Reading the interface of a minibinder against a hemerythrin-like protein

The target, a hemerythrin-like domain-containing protein from Actinomycetes: MAVTVFSQLDKSLHEHLATLVRLASAGDDETAVELARSELPRLVAALRALLAEHSPDEHGRCPTCRSSRWSRRLPAPCRAYLGTQLALTVAAESPGRRKHLRSAV

The starting design, an 85-residue minibinder: SPTREDLLELLSQMGANIDNAEEALNNGDHKAAFIYGLNAFANALRFESNLAEFVEEHHDEVEELIEIHEREIERFIELIEKFYQ

A model of the two together, with the target as the first chain:
């Protein structure tokens, strides 16, 4: 059940990216560039949040992913993945407020 | 269950998409660069979801894969910086 919920979030995120590809492909070059300028900062913010949550421990392992090993209740996608999904979802709801990359994770 | 080869394939696809995006930017083709960048981002996300599952089964093999992934992410960020120049 928990794995299925996170699978739906993963599918939603990939569907968002596929939609961006379709919009960029269907538009003229100027439209694609404008879409890129609004979306790329969001993607960078998501990747920076991902890197911050995956900072390796002394064994080169992601502590967030390792913590799910100690509890079967937490085998779902790690917090970095959920943070990435949240960052992309929030950006879609408030596009006019993205003047710079945020580290609000 | 994802294998080491599945994860390496995603990293290879990510790297190739970044390479193609860089070439497109060098040629001034910003539309193609954006589309390649979106595909690279999708590769990165697929890697993350598969890695979480792989880590539970293959702890000792993870360090190298994470290092490669982080390097490709840094390359993606550098690509986006060039896009804005």
């Amino acid at each position: 059940m928990a794995v299925t919920v996170f699978s739906q979030l993963d599918k939603s995120l990939h569907e968002h990216l596929a939609t961006l590809v379709r919009l960029a492909s269907a538009g003229d070059d100027e439209t694609a560039v404008e879409l890129a300028r609004s979306e790329l900062p969001r993607l960078v913010a998501a990747l920076r949040a991902l890197l911050a949550e995956h900072s390796p421990d002394e064994h080169g392992r992601c502590p967030t992913c390792r913590s799910s090993r100690w509890s079967r209740r937490l085998p779902a996608p790690c917090r970095a993945y959920l943070g990435t999904q949240l960052a992309l979802t929030v950006a879609a709801e408030s596009p006019g407020r993205r003047k710079h990359l945020r580290s609000a994770v | 269950s994802p294998t080491r080869e599945d994860l390496l394939e995603l990293l290879s696809q990510m790297g190739a998409n970044i390479d193609n995006a860089e070439e497109a930017l060098n040629n001034g083709d910003h539309k193609a660069a954006f589309i390649y960048g979106l595909n690279a981002f999708a590769n990165a996300l697929r890697f993350e979801s598969n890695l979480a599952e792989f880590v539970e089964e293959h702890h000792d093999e993870v360090e190298e894969l994470i290092e490669i992934h982080e390097r490709e992410i840094e390359r993606f960020i550098e690509l986006i910086e060039k896009f804005y120049q």

The site is a largely helical, nonpolar face of the target, running from L13 through A24 and on across L35, L40 and L47 to H54. The binder lays its second and third helices along it. All structures and binding outcomes here are computed estimates, and none has been measured. Each trial makes one edit to the reference, meaning the best design so far, and is compared with it.

Trial 1. Binder I35, on helix 2, rests against target A24 and S25. Hypothetically, would I35H make the design worse at binding the target or better?

Result: Far worse, by prediction. The variant has no reliable bound arrangement, so its contacts cannot be read. A polar ring is probably a poor substitute for an aliphatic side chain against these small residues.

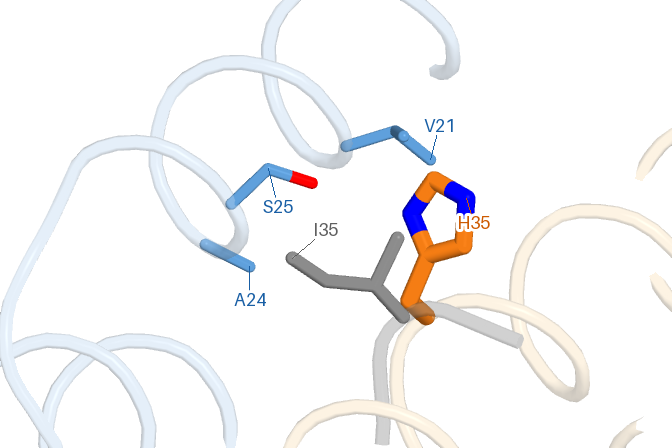
I35H beside target V21, A24 and S25, with the old side chain in gray, the new one in orange and target residues in blue. These views use one predicted model apiece and draw its polar contacts as dashes; a bond that most other predictions lack is treated as absent in the text.

Trial 2. On helix 3, binder F76 touches target L47. Is F76H predicted to be a gain-of-affinity substitution?

Result: No, predicted affinity falls sharply, and the binder cannot be placed with confidence. Histidine keeps a ring but brings nitrogens that need hydrogen-bond partners, which is likely costly beside a leucine.

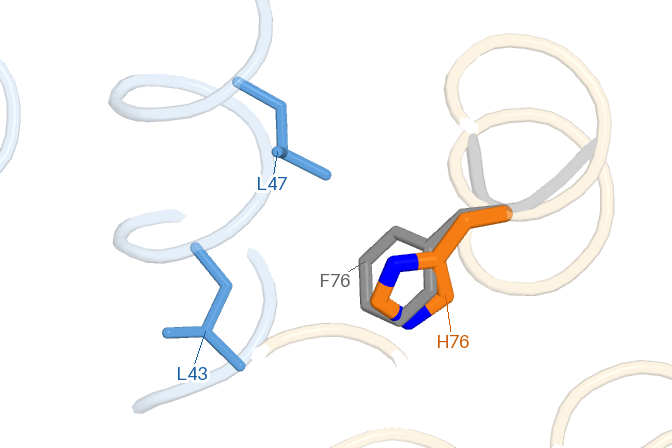
F76H, laid onto the reference pose, with target L43 and L47.

Trial 3. Binder G37 lies in helix 2 and makes no lasting contact with the target. Would G37I be expected to disrupt binding?

Result: No, it enhances predicted binding, and G37I joins the reference. The isoleucine only grazes target L40, so direct contact explains little. Replacing a flexible glycine may steady the helix that carries much of the binding face.

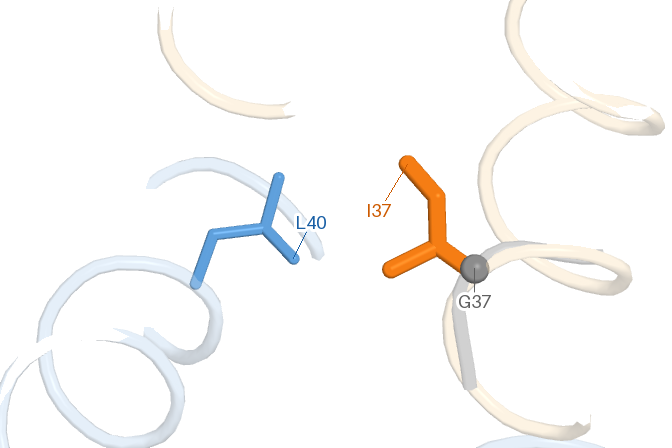
G37I with target L40.

Trial 4. Binder K31, on helix 2, hydrogen-bonds to the backbone of target S25 and G27 and lies against S25, D29 and A32. Might the K31W variant be expected to bind more poorly?

Result: Yes, much poorer binding is expected, with no dependable model of the complex. A slender lysine can bring its amine to backbone carbonyls at the edge of a target loop, which a rigid, bulky indole probably cannot imitate.

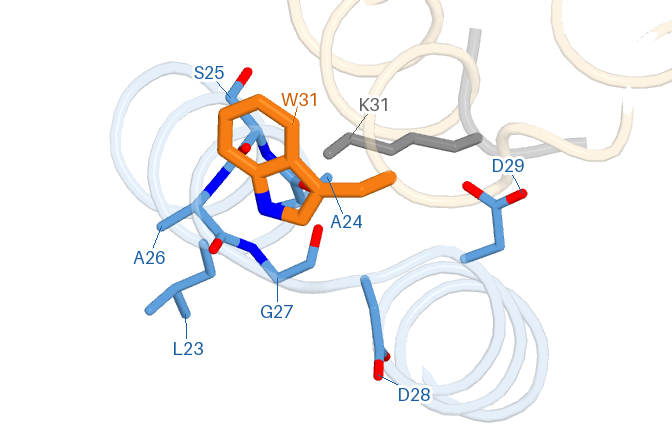
K31W, laid onto the reference pose, with target residues L23 through D29.

Trial 5. Binder L38, on helix 2, meets target L20 and V21. Would L38F make modelled binding worse or better?

Result: Much worse in the model, which finds no convincing placement for the binder. Both side chains are hydrophobic, so the likely problem is shape: a broad, flat ring may not fit where leucine does.

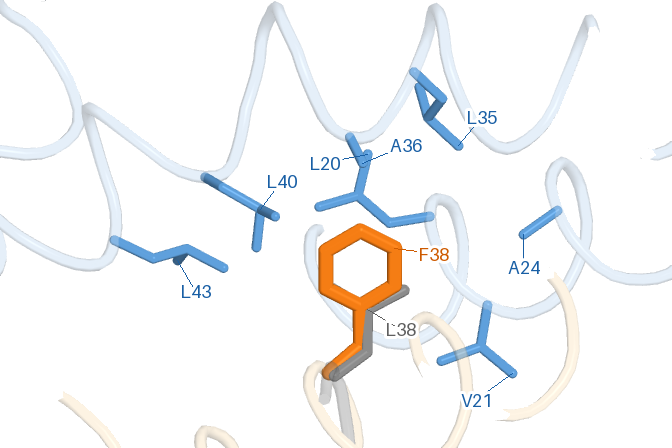
L38F among target L20, V21, A24, L35, A36, L40 and L43.

Trial 6. Binder F34, on helix 2, sits among target A24, L35, A36 and L40. Does F34W bring a gain in predicted affinity?

Result: No, predicted affinity is about the same, and the reference keeps F34. Tryptophan retains target L35, A36 and L40, gives up A24 and reaches E39 and L43. Elsewhere, binder S49 meets target Y81 and binder I66 meets target H54, while binder Y84 loses its hydrogen bonds to the target backbone at A36 and R37. The gains and losses may simply cancel.

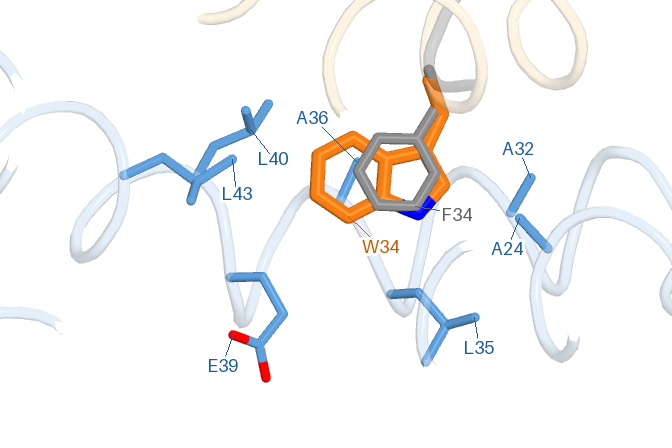
F34W among target A24, A32, L35, A36, E39, L40 and L43.

Trial 7. I35A shortens the binder side chain that covers target A24 and S25. Would it disrupt binding in the model?

Result: Yes, modelled binding weakens. Alanine makes no consistent contact with the target, and new contacts from binder E48 to target Y81 and binder F76 to target L43 do not compensate. Taken with I35H, this suggests that the position needs both reach and nonpolar character.

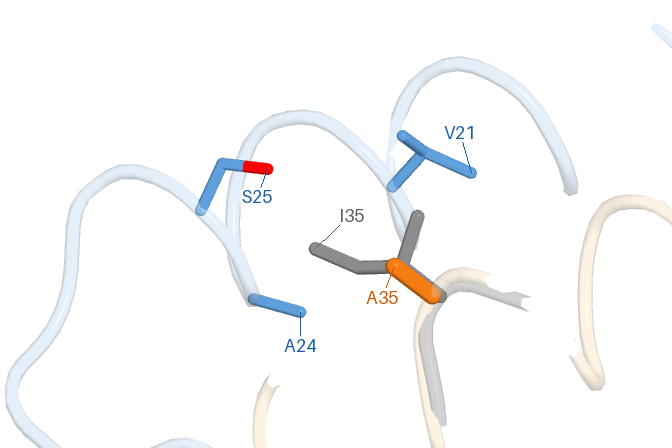
I35A beside target V21, A24 and S25.

Trial 8. Binder E63, on helix 3, forms a salt bridge with target R61. Might the E63L variant be expected to bind more poorly?

Result: Yes, poorer binding is expected. Leucine cannot pair with the arginine's charge and finds no other steady partner on the target. The lost salt bridge is the likeliest cause.

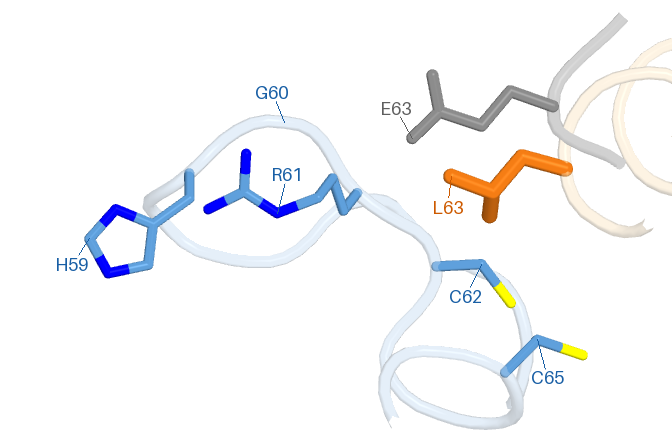
E63L near target H59, G60, R61, C62 and C65.

Trial 9. F34V puts a short, branched side chain in place of the binder ring that touches target A24, L35, A36 and L40. Hypothetically, would binding be worse or better?

Result: Worse, as predicted for this variant. Valine reaches only target A36. It appears too short to span the nonpolar patch that phenylalanine and tryptophan cover.

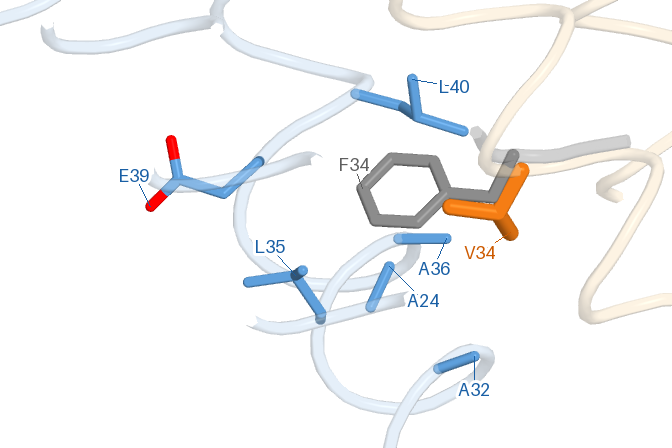
F34V among target A24, A32, L35, A36, E39 and L40.

Trial 10. F34P swaps the same binder phenylalanine, with its contacts to target A24, L35, A36 and L40, for proline. Is this computed to be a gain-of-affinity edit?

Result: No, it greatly reduces computed affinity and leaves the bound arrangement uncertain. Proline lacks phenylalanine's reach and has no backbone NH for helical hydrogen bonding, so it may both vacate the patch and distort helix 2.

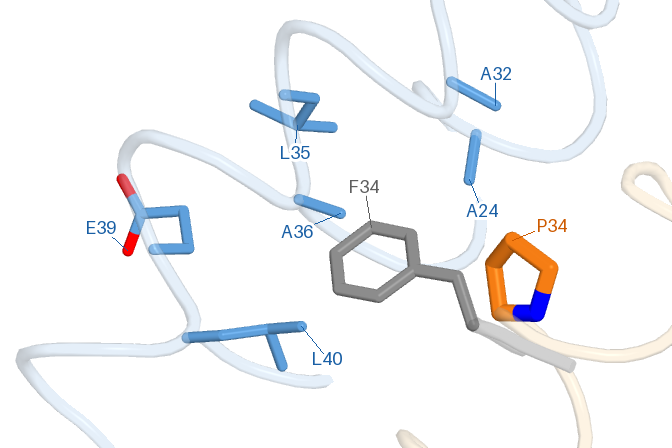
F34P, laid onto the reference pose, with target A24, A32, L35, A36, E39 and L40.

Trial 11. F34A leaves a methyl group where the binder's ring meets target A24, L35, A36 and L40. Would it be predicted to disrupt binding?

Result: Yes, predicted binding is severely disrupted, and no trustworthy complex emerges. Alanine suits helices well, so the loss points to missing hydrophobic bulk more than to a backbone problem.

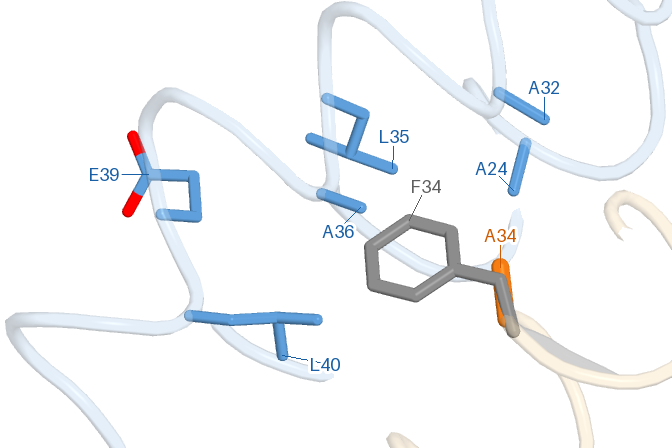
F34A among target A24, A32, L35, A36, E39 and L40.

Trial 12. F34M offers target A24, L35, A36 and L40 a flexible chain in place of the binder's aromatic ring. Might this variant be expected to bind more poorly?

Result: No; predicted binding is similar, and the reference keeps F34. Methionine still touches target L35, A36 and L40. Binder H30 gains hydrogen bonds to target D29, while binder K31 loses target A32 and binder Y84 loses target P41 and its hydrogen bond to the R37 backbone. Across these variants, position 34 seems to need a large hydrophobic side chain, aromatic or not.

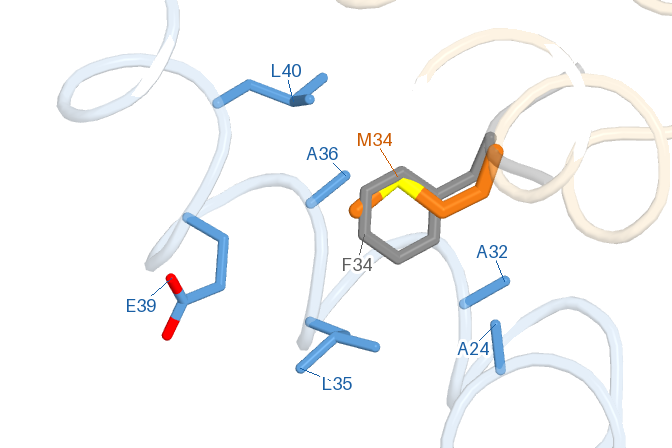
F34M among target A24, A32, L35, A36, E39 and L40.

Trial 13. F76L replaces the binder ring that leans on target L47 with a smaller aliphatic group. Would it make predicted binding worse or better?

Result: Better, by prediction, and F76L is carried forward with G37I. Leucine keeps the contact with target L47. Binder I66 now meets target H54, while binder Y84 loses its hydrogen bond to the backbone of target A36. Unlike histidine, leucine keeps this spot nonpolar, and its smaller size may let helix 3 settle more comfortably.

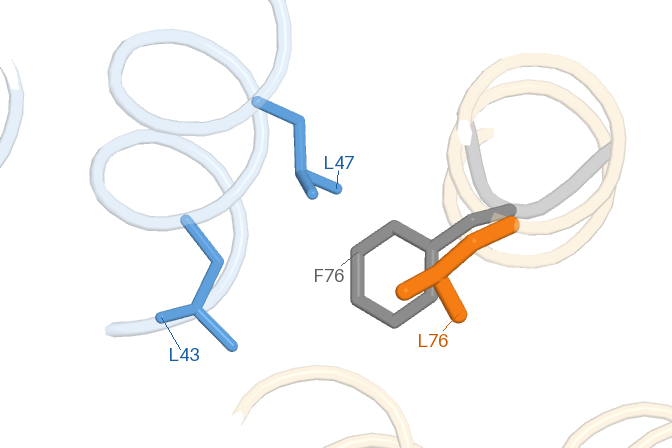
F76L with target L43 and L47.

Trial 14. Binder I80, a turn further along helix 3, contacts target L40 and V44. Is I80L a gain-of-affinity substitution in the model?

Result: No, it reduces modelled affinity. Leucine keeps both partners and adds target L43, but binder F34 and F83 each lose target L40. Binder H30 gains hydrogen bonds to target D29, while binder K31 loses touch with that aspartate and the binder's own D29 comes close to it, like charge against like. The change in branching seems to shift packing well beyond the edited position.

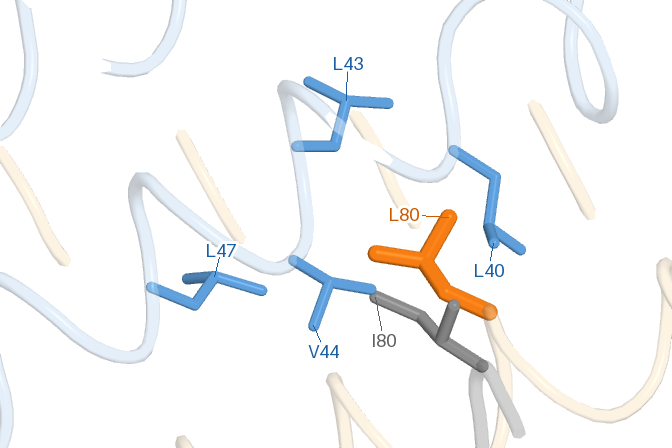
I80L with target L40, L43, V44 and L47.

Trial 15. Binder R46, on helix 2, lies against target H14. Would R46S be expected to disrupt binding?

Result: No, predicted binding looks undisturbed, and the reference stays as it is. Serine only brushes target H14, which suggests that the arginine's contact contributes little.

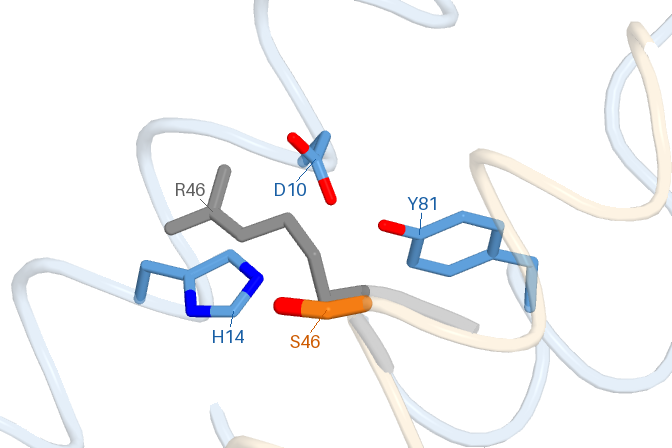
R46S near target D10, H14 and Y81.

Trial 16. R46K changes the binder arginine beside target H14 while keeping its positive charge. Might this variant be expected to bind more poorly?

Result: No; similar binding is expected, and R46 remains. Lysine also makes only glancing contact with target H14. With serine and lysine both tolerated, neither charge nor length appears to matter much here.

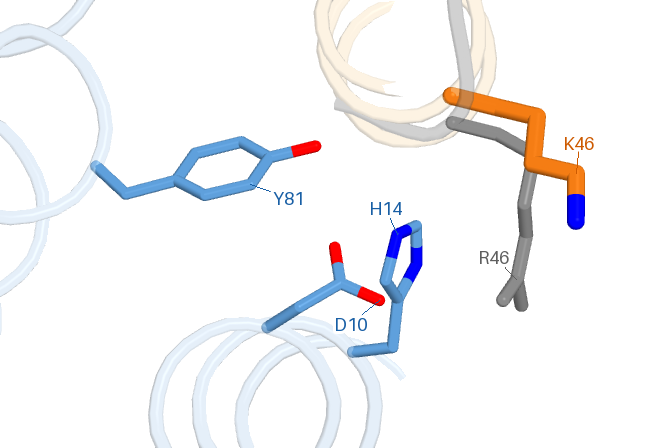
R46K near target D10, H14 and Y81.

Trial 17. Binder E48, on helix 2, touches target L50 and H54 and hydrogen-bonds to the latter. Hypothetically, would E48H make binding worse or better?

Result: Worse, in the computed comparison. Histidine keeps both contacts and the hydrogen bond, though binder I66 loses target H54. The contacts explain this only partly. A carboxylate may be a better partner for the target histidine than a second imidazole is.

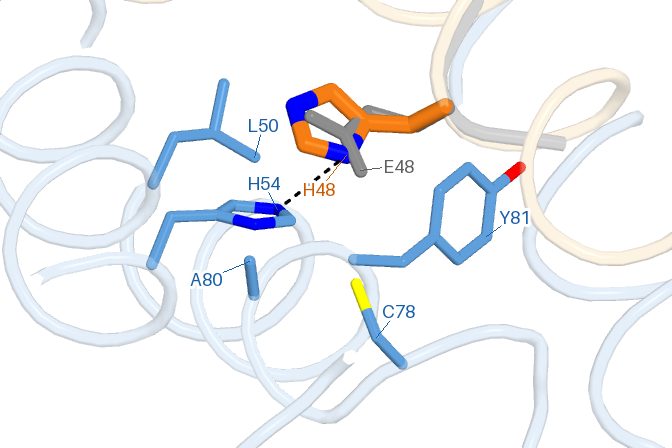
E48H with target L50, H54, C78, A80 and Y81.

Trial 18. K31Y replaces the binder lysine that hydrogen-bonds to the target backbone at S25 and G27 and also touches target D29 and A32. Is it predicted to raise affinity?

Result: No, predicted affinity drops steeply, and the binder's position becomes unreliable. As with tryptophan, a stiff aromatic side chain probably cannot reproduce the way lysine's amine reaches the target backbone.

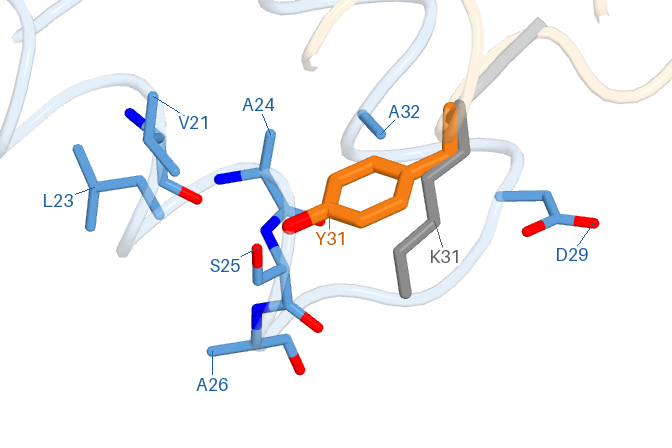
K31Y, laid onto the reference pose, with target V21, L23, A24, S25, A26, D29 and A32.

Trial 19. Binder H59, near the start of helix 3, touches target S68. Would H59P disrupt modelled binding?

Result: No, it enhances modelled binding, and H59P joins the reference. Proline has no persistent contact with the target, so contacts do not explain the gain. Proline is often well accommodated in the first turn of a helix, and here it may stiffen the junction between the two binding helices.

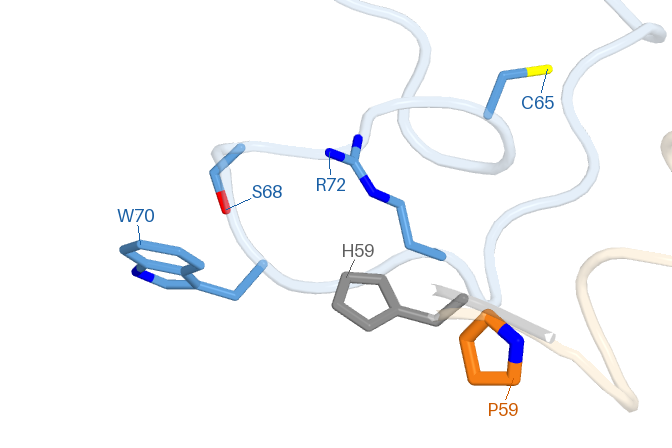
H59P near target C65, S68, W70 and R72.

The best design overall carries G37I, H59P and F76L, and it is predicted to bind far better than the starting design, with a confidently modelled interface.

Its sequence: SPTREDLLELLSQMGANIDNAEEALNNGDHKAAFIYILNAFANALRFESNLAEFVEEHPDEVEELIEIHEREIERLIELIEKFYQ

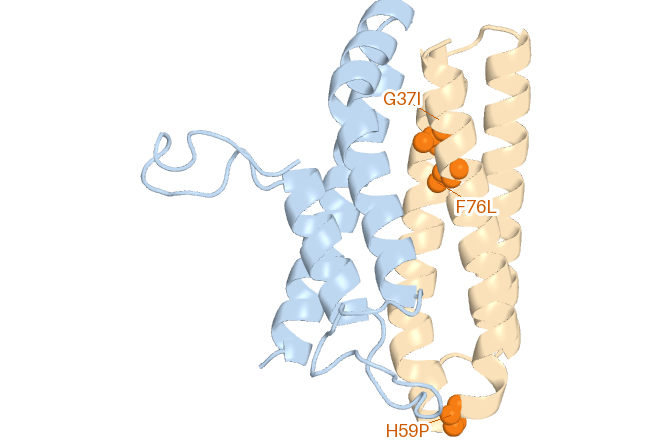
The whole final complex, with the target in pale blue, the binder in pale orange and the side chains that differ from the start as orange spheres.

What does this target want from a binder? The predictions favor two helices presenting closely fitted hydrophobic side chains. On binder helix 2, position 34 needs a large one for target L35, A36 and L40, and phenylalanine, tryptophan and methionine serve about equally. Isoleucine is favored at binder position 35, against target A24 and S25, and leucine at 38, against target L20 and V21. On helix 3, the preference is for leucine at 76, against target L47, and isoleucine at 80, against target L40 and V44. Binder F41, L45, I73, I77 and F83 extend this nonpolar face in the model, though no trial tests them.

Around that face, the predictions favor particular polar residues on the binder: lysine at 31 for the backbone of target S25 and G27, glutamate at 48 for target H54, and glutamate over leucine at 63, although its salt bridge to target R61 is absent from the final model. Binder position 46 is tolerant. Isoleucine at 37 and proline at 59 are favored despite little or no target contact, perhaps because they support the binder's own fold.

The predictions argue against aromatic residues at binder position 31, small residues or proline at 34, alanine at 35, and histidine at 35, 48 or 76. Even swaps between hydrophobic residues, such as L38F and I80L, lower predicted binding, so side-chain shape deserves as much care as hydrophobicity.